Mutational analysis of a minibinder against Ferrimonas glutathione S-transferase

The starting design is a 63-residue minibinder that lays two helices against a mostly helical surface of glutathione S-transferase from Ferrimonas. All structures and binding outcomes described here come from computation, not from experiment.

Target sequence: MILYTSDASPFARLVRILIQHLGLEVEERVVSPFEQDEELRQHNPLGKIPCLLTPLGALYDSALICRYLLAQVGTELDQEQQDWDRAQQAVLVDGLLDSAVALRMEQTREGEGTRSPFWSLRHQDTLHHGLMRLEGQPTALPSGNTLAAWRLLVLLEYLDFRHPKLAWRPLYPALERWWQSQRSPLTEATAPR

Starting binder sequence: MFLEKFVKVFHSFSSIEIKWELSKIYNEWLVLLDESDGDDEDIDEKIEEIMIKKLEKFVEENQ

A model of the two together, with the target as the first chain:
Amino acid sequence: MILYTSDASPFARLVRILIQHLGLEVEERVVSPFEQDEELRQHNPLGKIPCLLTPLGALYDSALICRYLLAQVGTELDQEQQDWDRAQQAVLVDGLLDSAVALRMEQTREGEGTRSPFWSLRHQDTLHHGLMRLEGQPTALPSGNTLAAWRLLVLLEYLDFRHPKLAWRPLYPALERWWQSQRSPLTEATAPR
Amino acid sequence: MFLEKFVKVFHSFSSIEIKWELSKIYNEWLVLLDESDGDDEDIDEKIEEIMIKKLEKFVEENQ
């Protein structure tokens, strides 16, 4: 199997964590985040990473890839398909990741057009509302070596990586305590760069 | 300076609705810093002073 990825992509990171946890052998192909990759677009018309090439075809996005990989080895890690509250939480966390990536794209616009203060504020507002929701329900936070826990950890570490001024740690102490309990050598090995 | 004061104020209120209004002040600070791009320390210091005054006014209006 071949995974189209980058070191900075949080959605690709989630897939990489799962692959490493399952001990699967997958060749990684790094694509430039700012170039249209013809090989990638032949497999994924959305032109997005991650994209997983299997013998039966290409899979995208990260959620479908993770669902596929878990179906190959067992379902005990896939609480998000067995529990509606976990499924809703996954949608929330993925939506916050979408907003964090969109915010990064706004912040890097210089030659492609002007930055939009309106969209920057919208994405930041979404992030704070989502983080406040998660902070307010600390007993509902996921735990262990599970897809749900990795998804949330990937979000929080992406905020550290690309949005350090957002400073979620002092604002959301229950999430910070949760992060301390969930970090591992596996998550450290896949940290964004 | 602003961040440390904001964190203290944010945790001094228990109402989620007040915290949502506070987060708008924080988000404005982030946008202003991003627009300055850190090119001028004098501009960043003025941004901090403006935002501290906004925060203090918010506290007065909500106590």
């Amino acid at each position: 199997m071949i995974l189209y990825t980058s070191d900075a992509s949080p959605f690709a990171r989630l897939v990489r964590i799962l692959i490493q946890h399952l001990g699967l052998e997958v060749e990684e192909r790094v694509v430039s985040p700012f170039e249209q990759d013809e090989e990638l677009r032949q497999h994924n018309p959305l032109g997005k990473i991650p994209c997983l090439l299997t013998p039966l075809g290409a899979l995208y996005d990260s959620a479908l890839i993770c669902r596929y990989l878990l179906a190959q080895v067992g379902t005990e890690l896939d609480q998000e398909q067995q529990d509606w509250d976990r499924a809703q939480q996954a949608v929330l966390v993925d939506g916050l990741l979408d907003s964090a990536v969109a915010l990064r794209m706004e912040q890097t616009r210089e030659g492609e057009g002007t930055r939009s203060p309106f969209w920057s504020l919208r994405h930041q507002d979404t992030l704070h509302h989502g983080l406040m929701r998660l902070e307010g329900q600390p007993t509902a936070l996921p735990s262990g070596n599970t897809l749900a826990a990795w998804r949330l950890l990937v979000l929080l570490e992406y905020l550290d990586f690309r949005h350090p001024k957002l400073a979620w740690r002092p604002l959301y102490p229950a999430l910070e305590r949760w992060w301390q309990s969930q970090r591992s050598p596996l998550t450290e090995a896949t940290a964004p760069r | 300076m602003f961040l440390e004061k904001f964190v203290k104020v944010f945790h001094s209120f228990s109402s989620i609705e007040i915290k949502w209004e506070l987060s708008k002040i924080y988000n404005e600070w982030l946008v202003l810093l991003d627009e300055s791009d850190g090119d001028d320390e004098d501009i960043d210091e003025k941004i901090e002073e403006i935002m501290i005054k906004k925060l203090e006014k918010f506290v007065e209006e909500n106590q």

On the binder's first helix, L3, F6, V7, F10 and H11 cover a largely nonpolar patch formed by target residues M132, A167 and P170 to P173. The second helix begins with I16 and W20 against target M132, crosses target H128 with S23, Y26 and N27, and continues through L30 and V31 to D34, which forms a salt bridge with target R115. Each variant is built on the best design so far, called the reference, and compared with it. Mutations always refer to the binder.

The first variant carries Y26F. The tyrosine rests against target H128, L166 and L171 and hydrogen bonds to the backbone of K165 and L166. Predicted binding is improved, and the variant becomes the reference. Phenylalanine keeps the same packing partners without the hydrogen bonds, which suggests that those bonds do not repay the cost of removing the hydroxyl from water.

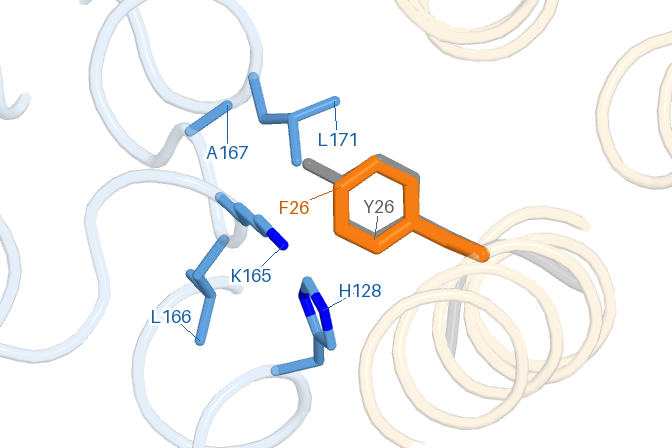
Y26F beside target H128, L166 and L171, with the old side chain in gray, the new one in orange and target residues in blue. Here and below, any dashes link polar atoms that lie close in one sampled model; the text follows the consensus of the predictions, so the two can differ.

F26W enlarges the ring that lies against target H128, L166 and L171, while E35A shortens a residue that grazes target P117. The pair ranks lower and is dropped. Tryptophan keeps H128 and bonds to the L166 backbone but loses the packing on both leucines. A35 has no lasting contact, and binder L3 leaves target A167. The larger ring may fit poorly, although its effect is not isolated.

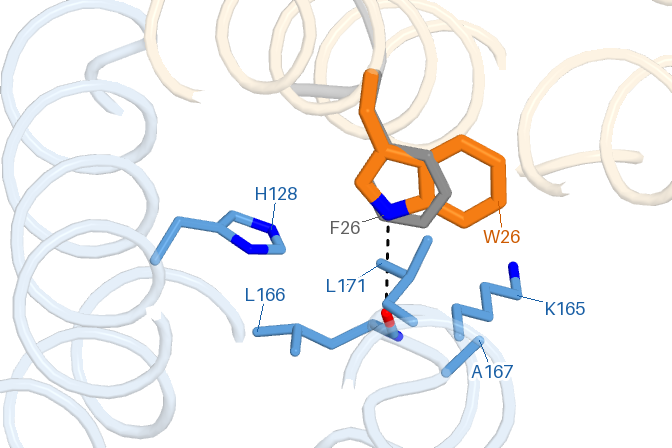
F26W with target H128, K165, L166 and L171.

The next variant combines S23A, at a serine touching target H128, with F26H, at the ring between H128 and the two leucines. The calculation favors it, and both mutations are kept. A23 still touches H128, while H26 hydrogen bonds to it and lies against L166. Binder N27 exchanges its bond to H128 for one from its backbone to target Q124, and binder L30 gains contact with L166. Histidine may suit this partly polar site, but alanine's preference for helices could also contribute.

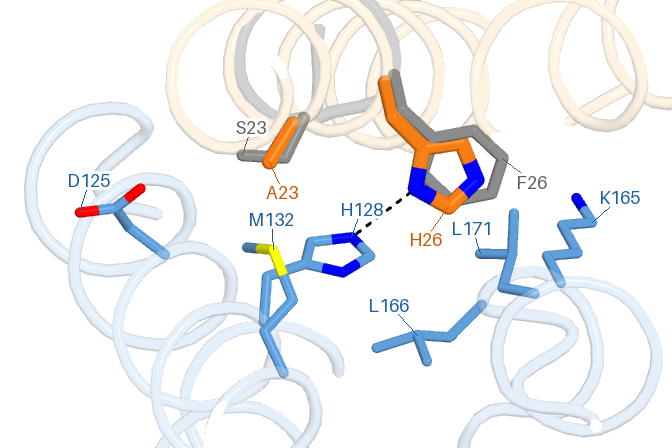
S23A and F26H around target H128, with D125, L166 and L171.

W29L replaces a tryptophan that only brushes target K165. Predicted binding is essentially unchanged, so the reference retains W29. Leucine makes no steady contact, and the hydrogen bond to target H128 passes from binder H26 back to N27. Position 29 appears to contribute little.

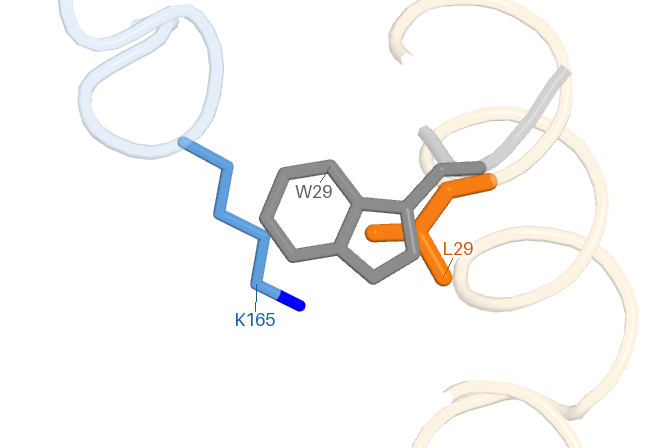
W29L next to target K165.

H11V and A23Q are tested together. H11 bonds to the backbone of target P170 and touches L171 and P173, while A23 sits on target H128. The result is a poorer predicted binder, and neither mutation is kept. V11 hardly reaches P170, Q23 gains no partner beyond H128, and binder L30 loses target L166. The lost histidine contacts are a plausible cause, as is the added bulk at position 23.

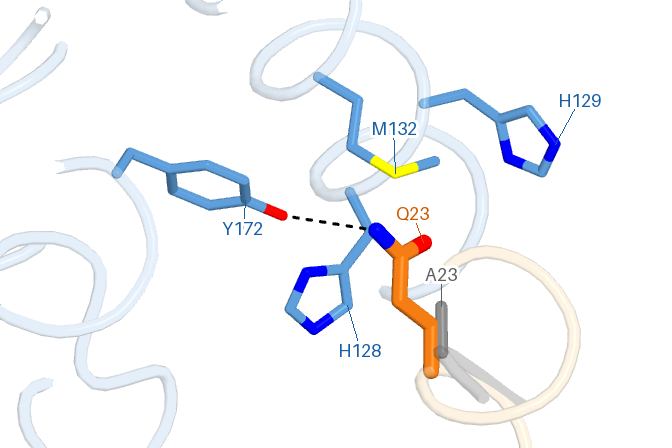
A23Q with target H128, H129, M132 and Y172.

L3Q puts an amide in place of the leucine resting on target A167. This variant ranks higher and becomes the reference. Glutamine makes only glancing contacts with target K165, L166, A167 and P170, so the contacts do not explain the gain. A polar residue may simply be better suited to this edge of the interface.

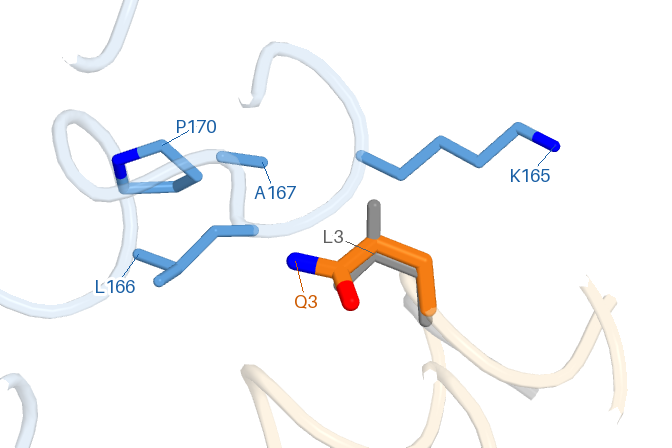
L3Q near target K165, L166, A167 and P170.

N27H is paired with E35Q. In the current reference, N27 lies against target Q124, bonds to it through its own backbone, and also hydrogen bonds to target D125. E35 grazes target P117. Predicted binding is greatly reduced, and the reference stands. H27 touches Q124, D125 and H128 and bonds to the Q124 backbone, but the D125 bond is gone and binder H26 no longer packs against H128. Since Q35 sits much as E35 did, crowding by the new ring is the likelier cause.

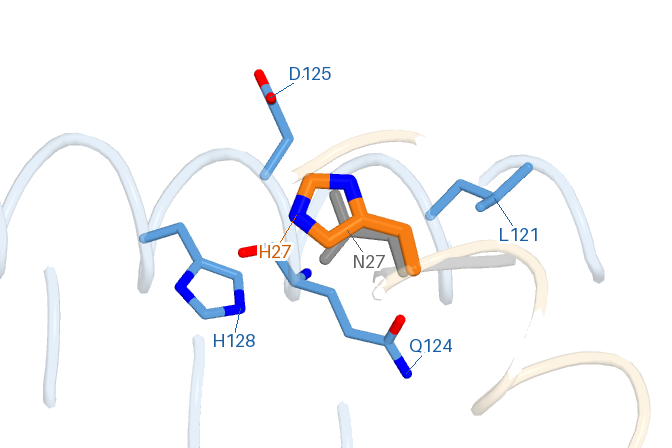
N27H among target L121, Q124, D125 and H128.

Q3N and I16V each remove one carbon. Q3 skims target K165 to A167 and P170, and I16 leans on target M132. The combination is computed to be unfavorable and is set aside. N3 retains faint contact with K165 and A167 only, and V16 falls short of M132, although binder V31 gains target P117. Lost reach at either position could account for the result.

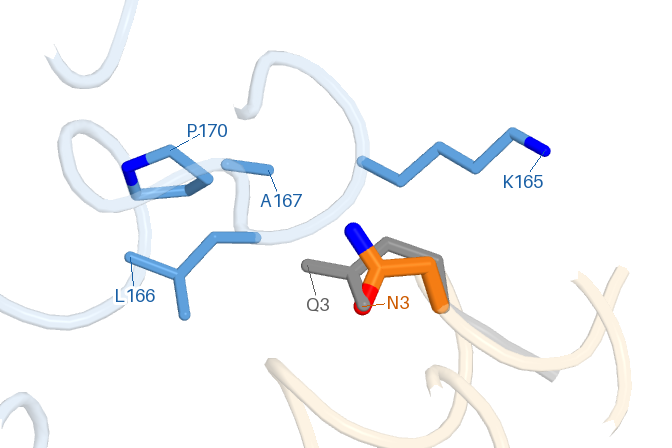
Q3N alongside target K165, L166, A167 and P170.

F6V changes a single residue, the phenylalanine that covers target L171. It ranks far lower, and F6 stays. Valine has no stable contact with the target. Farther away, binder H26 loses its packing on target H128 and D34 its salt bridge to target R115, and new contacts with H128 and P117 evidently do not compensate. The ring may help to seat the whole binder.

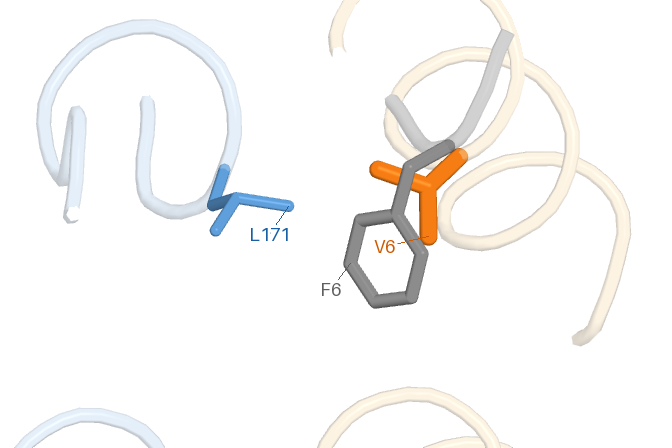
F6V opposite target L171.

F6I places a somewhat larger branched residue at the same contact with target L171. It too is strongly disfavored by the calculation and discarded. Isoleucine fails to hold the contact, and binder H26 again loses its packing on target H128. Together, the two variants imply that hydrophobicity is not enough and that the reach or flat shape of phenylalanine matters.

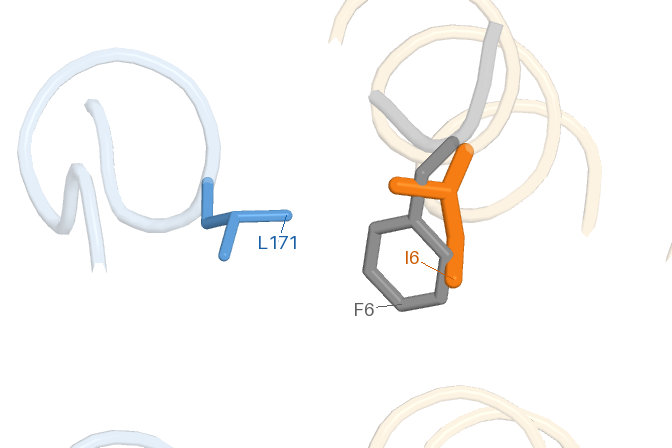
F6I opposite target L171.

E28L and D34R replace two acidic residues. E28 lightly touches target L121, while D34 contacts target Q107 and holds R115 through a salt bridge and a backbone hydrogen bond. Predicted binding is reduced, so neither is adopted. L28 remains peripheral. R34 keeps the backbone bond and adds a hydrogen bond to Q107, but it puts a positive charge beside R115, which may be the source of the penalty.

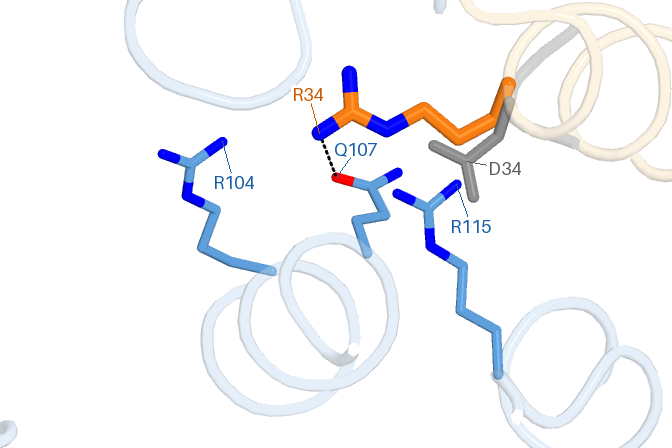
D34R with target R104, Q107 and R115.

Another variant joins L33E, at a leucine just within reach of target K165, to D34S, at the aspartate engaging target Q107 and R115. It ranks about level with the reference and is not carried forward. E33 forms a salt bridge with K165, while S34 keeps only slight contact with Q107 and R115. One ion pair may be offsetting the loss of another, or neither may count for much.

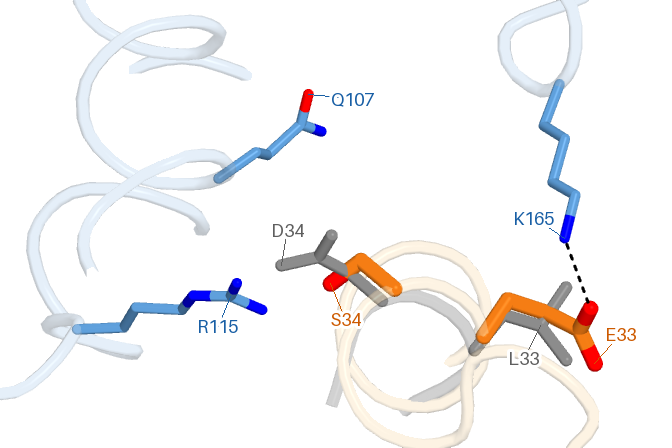
L33E and D34S with target Q107, R115 and K165.

N27K and L30F enlarge two residues a helical turn apart. N27 bonds to target Q124 and D125, and L30 fits against target Q124, K165 and L166. This is a far poorer predicted binder, and the reference is retained. The model cannot place the variant reliably, so no new contacts can be assigned. Excess bulk is a possible explanation, but neither mutation can be singled out.

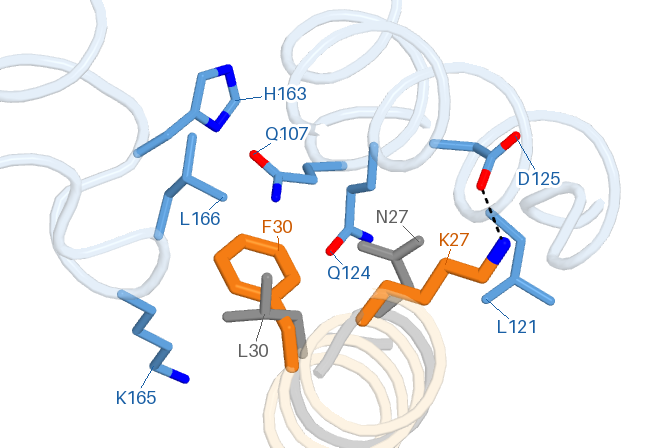
N27K and L30F with target Q124, D125, K165 and L166.

A23F adds a ring to the methyl group that touches target H128. The mutation is computed to be highly unfavorable, and alanine stays. F23 reaches both H128 and M132, and binder Q3 and L33 gain contacts at the edge. However, binder F10, H26 and L30 lose their packing on target Y172, H128 and L166, respectively. The ring seems to make its own contacts at its neighbors' expense.

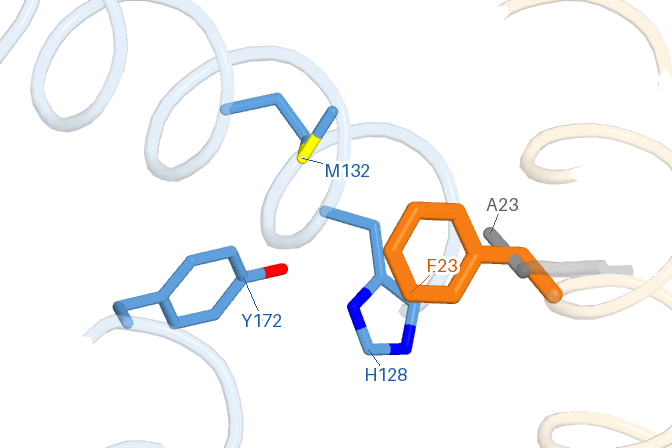
A23F beside target H128, M132 and Y172.

A23R and V31H alter the alanine on target H128 and the valine on target L121. The variant ranks far below the reference and is dropped. R23 keeps H128 and adds a salt bridge to target D125 and a hydrogen bond to H129, while H31 touches P117 and L121. Meanwhile, binder F10 loses M132, H26 loses its packing on H128, and N27 loses its backbone bond to Q124. As with A23F, added contacts appear to displace more useful ones, though V31H may share the responsibility.

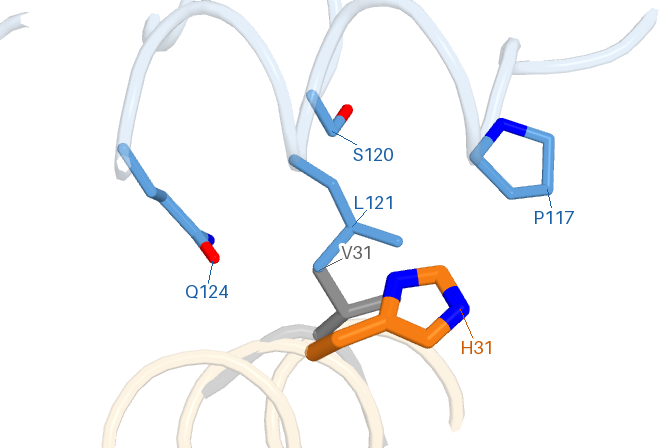
V31H with target P117, S120, L121 and Q124.

V7I lengthens a residue lying on target P170 and L171, and N27S shortens the one bonded to target Q124 and D125. Predicted binding is improved, and both enter the reference. I7 packs against P170, and S27 keeps the D125 bond while giving up Q124. Elsewhere, binder Q3 bonds to the backbone of target K165, V31 gains target P117, and D34 bonds to target Q107 but loses its salt bridge to R115. A smaller residue at position 27 may let the helix settle more comfortably, although V7I could equally contribute.

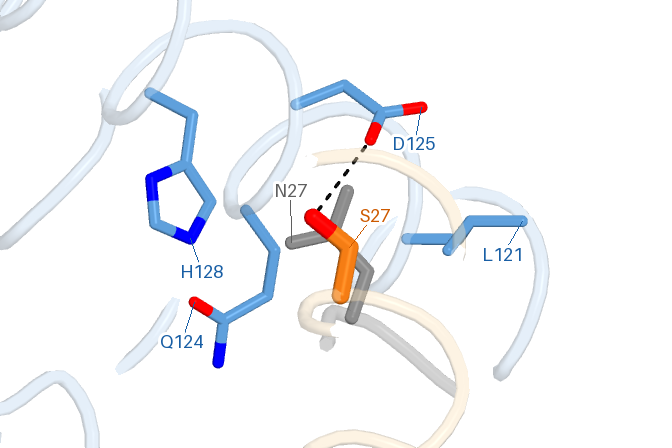
N27S among target L121, Q124, D125 and H128.

W20L shrinks the residue spanning target H129 and M132, while A23H enlarges its neighbor on target H128. The calculation disfavors the pair, and it is not kept. L20 retains both partners, and H23 hydrogen bonds to target H128 and Y172 and touches M132. Binder K19 also reaches M132, and D34 regains its salt bridge. Yet H26 loses its hold on H128, and S27 its bond to D125. This fits the idea that bulk at position 23 disturbs nearby contacts, but the smaller surface of leucine may matter too.

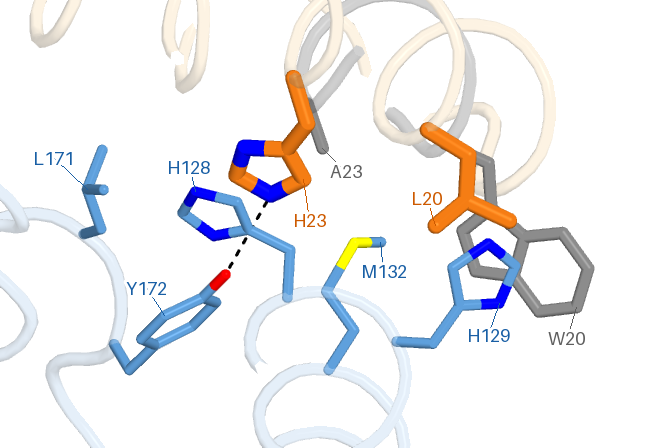
W20L and A23H with target H128, H129, M132 and Y172.

The best design overall differs from the start by L3Q, V7I, S23A, Y26H and N27S. It ranks far higher than the starting design, and its interface is predicted with confidence.

Final binder sequence: MFQEKFIKVFHSFSSIEIKWELAKIHSEWLVLLDESDGDDEDIDEKIEEIMIKKLEKFVEENQ

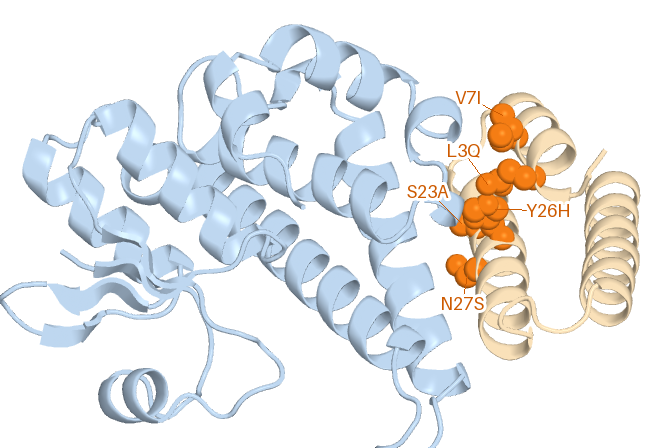
The final complex, with the target in pale blue, the binder in pale orange and side chains that differ from the start as orange spheres.

Against this target, the predictions favor a binder that covers the nonpolar patch around target M132, P170 and L171. The clearest requirement is binder F6, which neither valine nor isoleucine can replace. I7, F10, H11, I16 and W20 complete the cover. Variants that shrink H11, I16 or W20 rank lower, though each carries a second mutation, and the case for F10 rests on its contacts alone.

Around target H128 and D125, fit appears to matter more than added contacts. The favored arrangement is alanine at binder position 23, a histidine at 26 that bonds to H128, and a small polar residue at 27 that bonds to D125, with L30 and V31 packing farther along the helix. At the edges, the calculation prefers glutamine to leucine at position 3 and tolerates leucine at 29. The final model places binder D34 and D37 near target R115, with D37 forming the salt bridge. The changes to avoid, on these predictions, are bulky residues at 23 or 27, smaller branched residues at 6 and, less certainly, tryptophan at 26 or a positive charge at 34.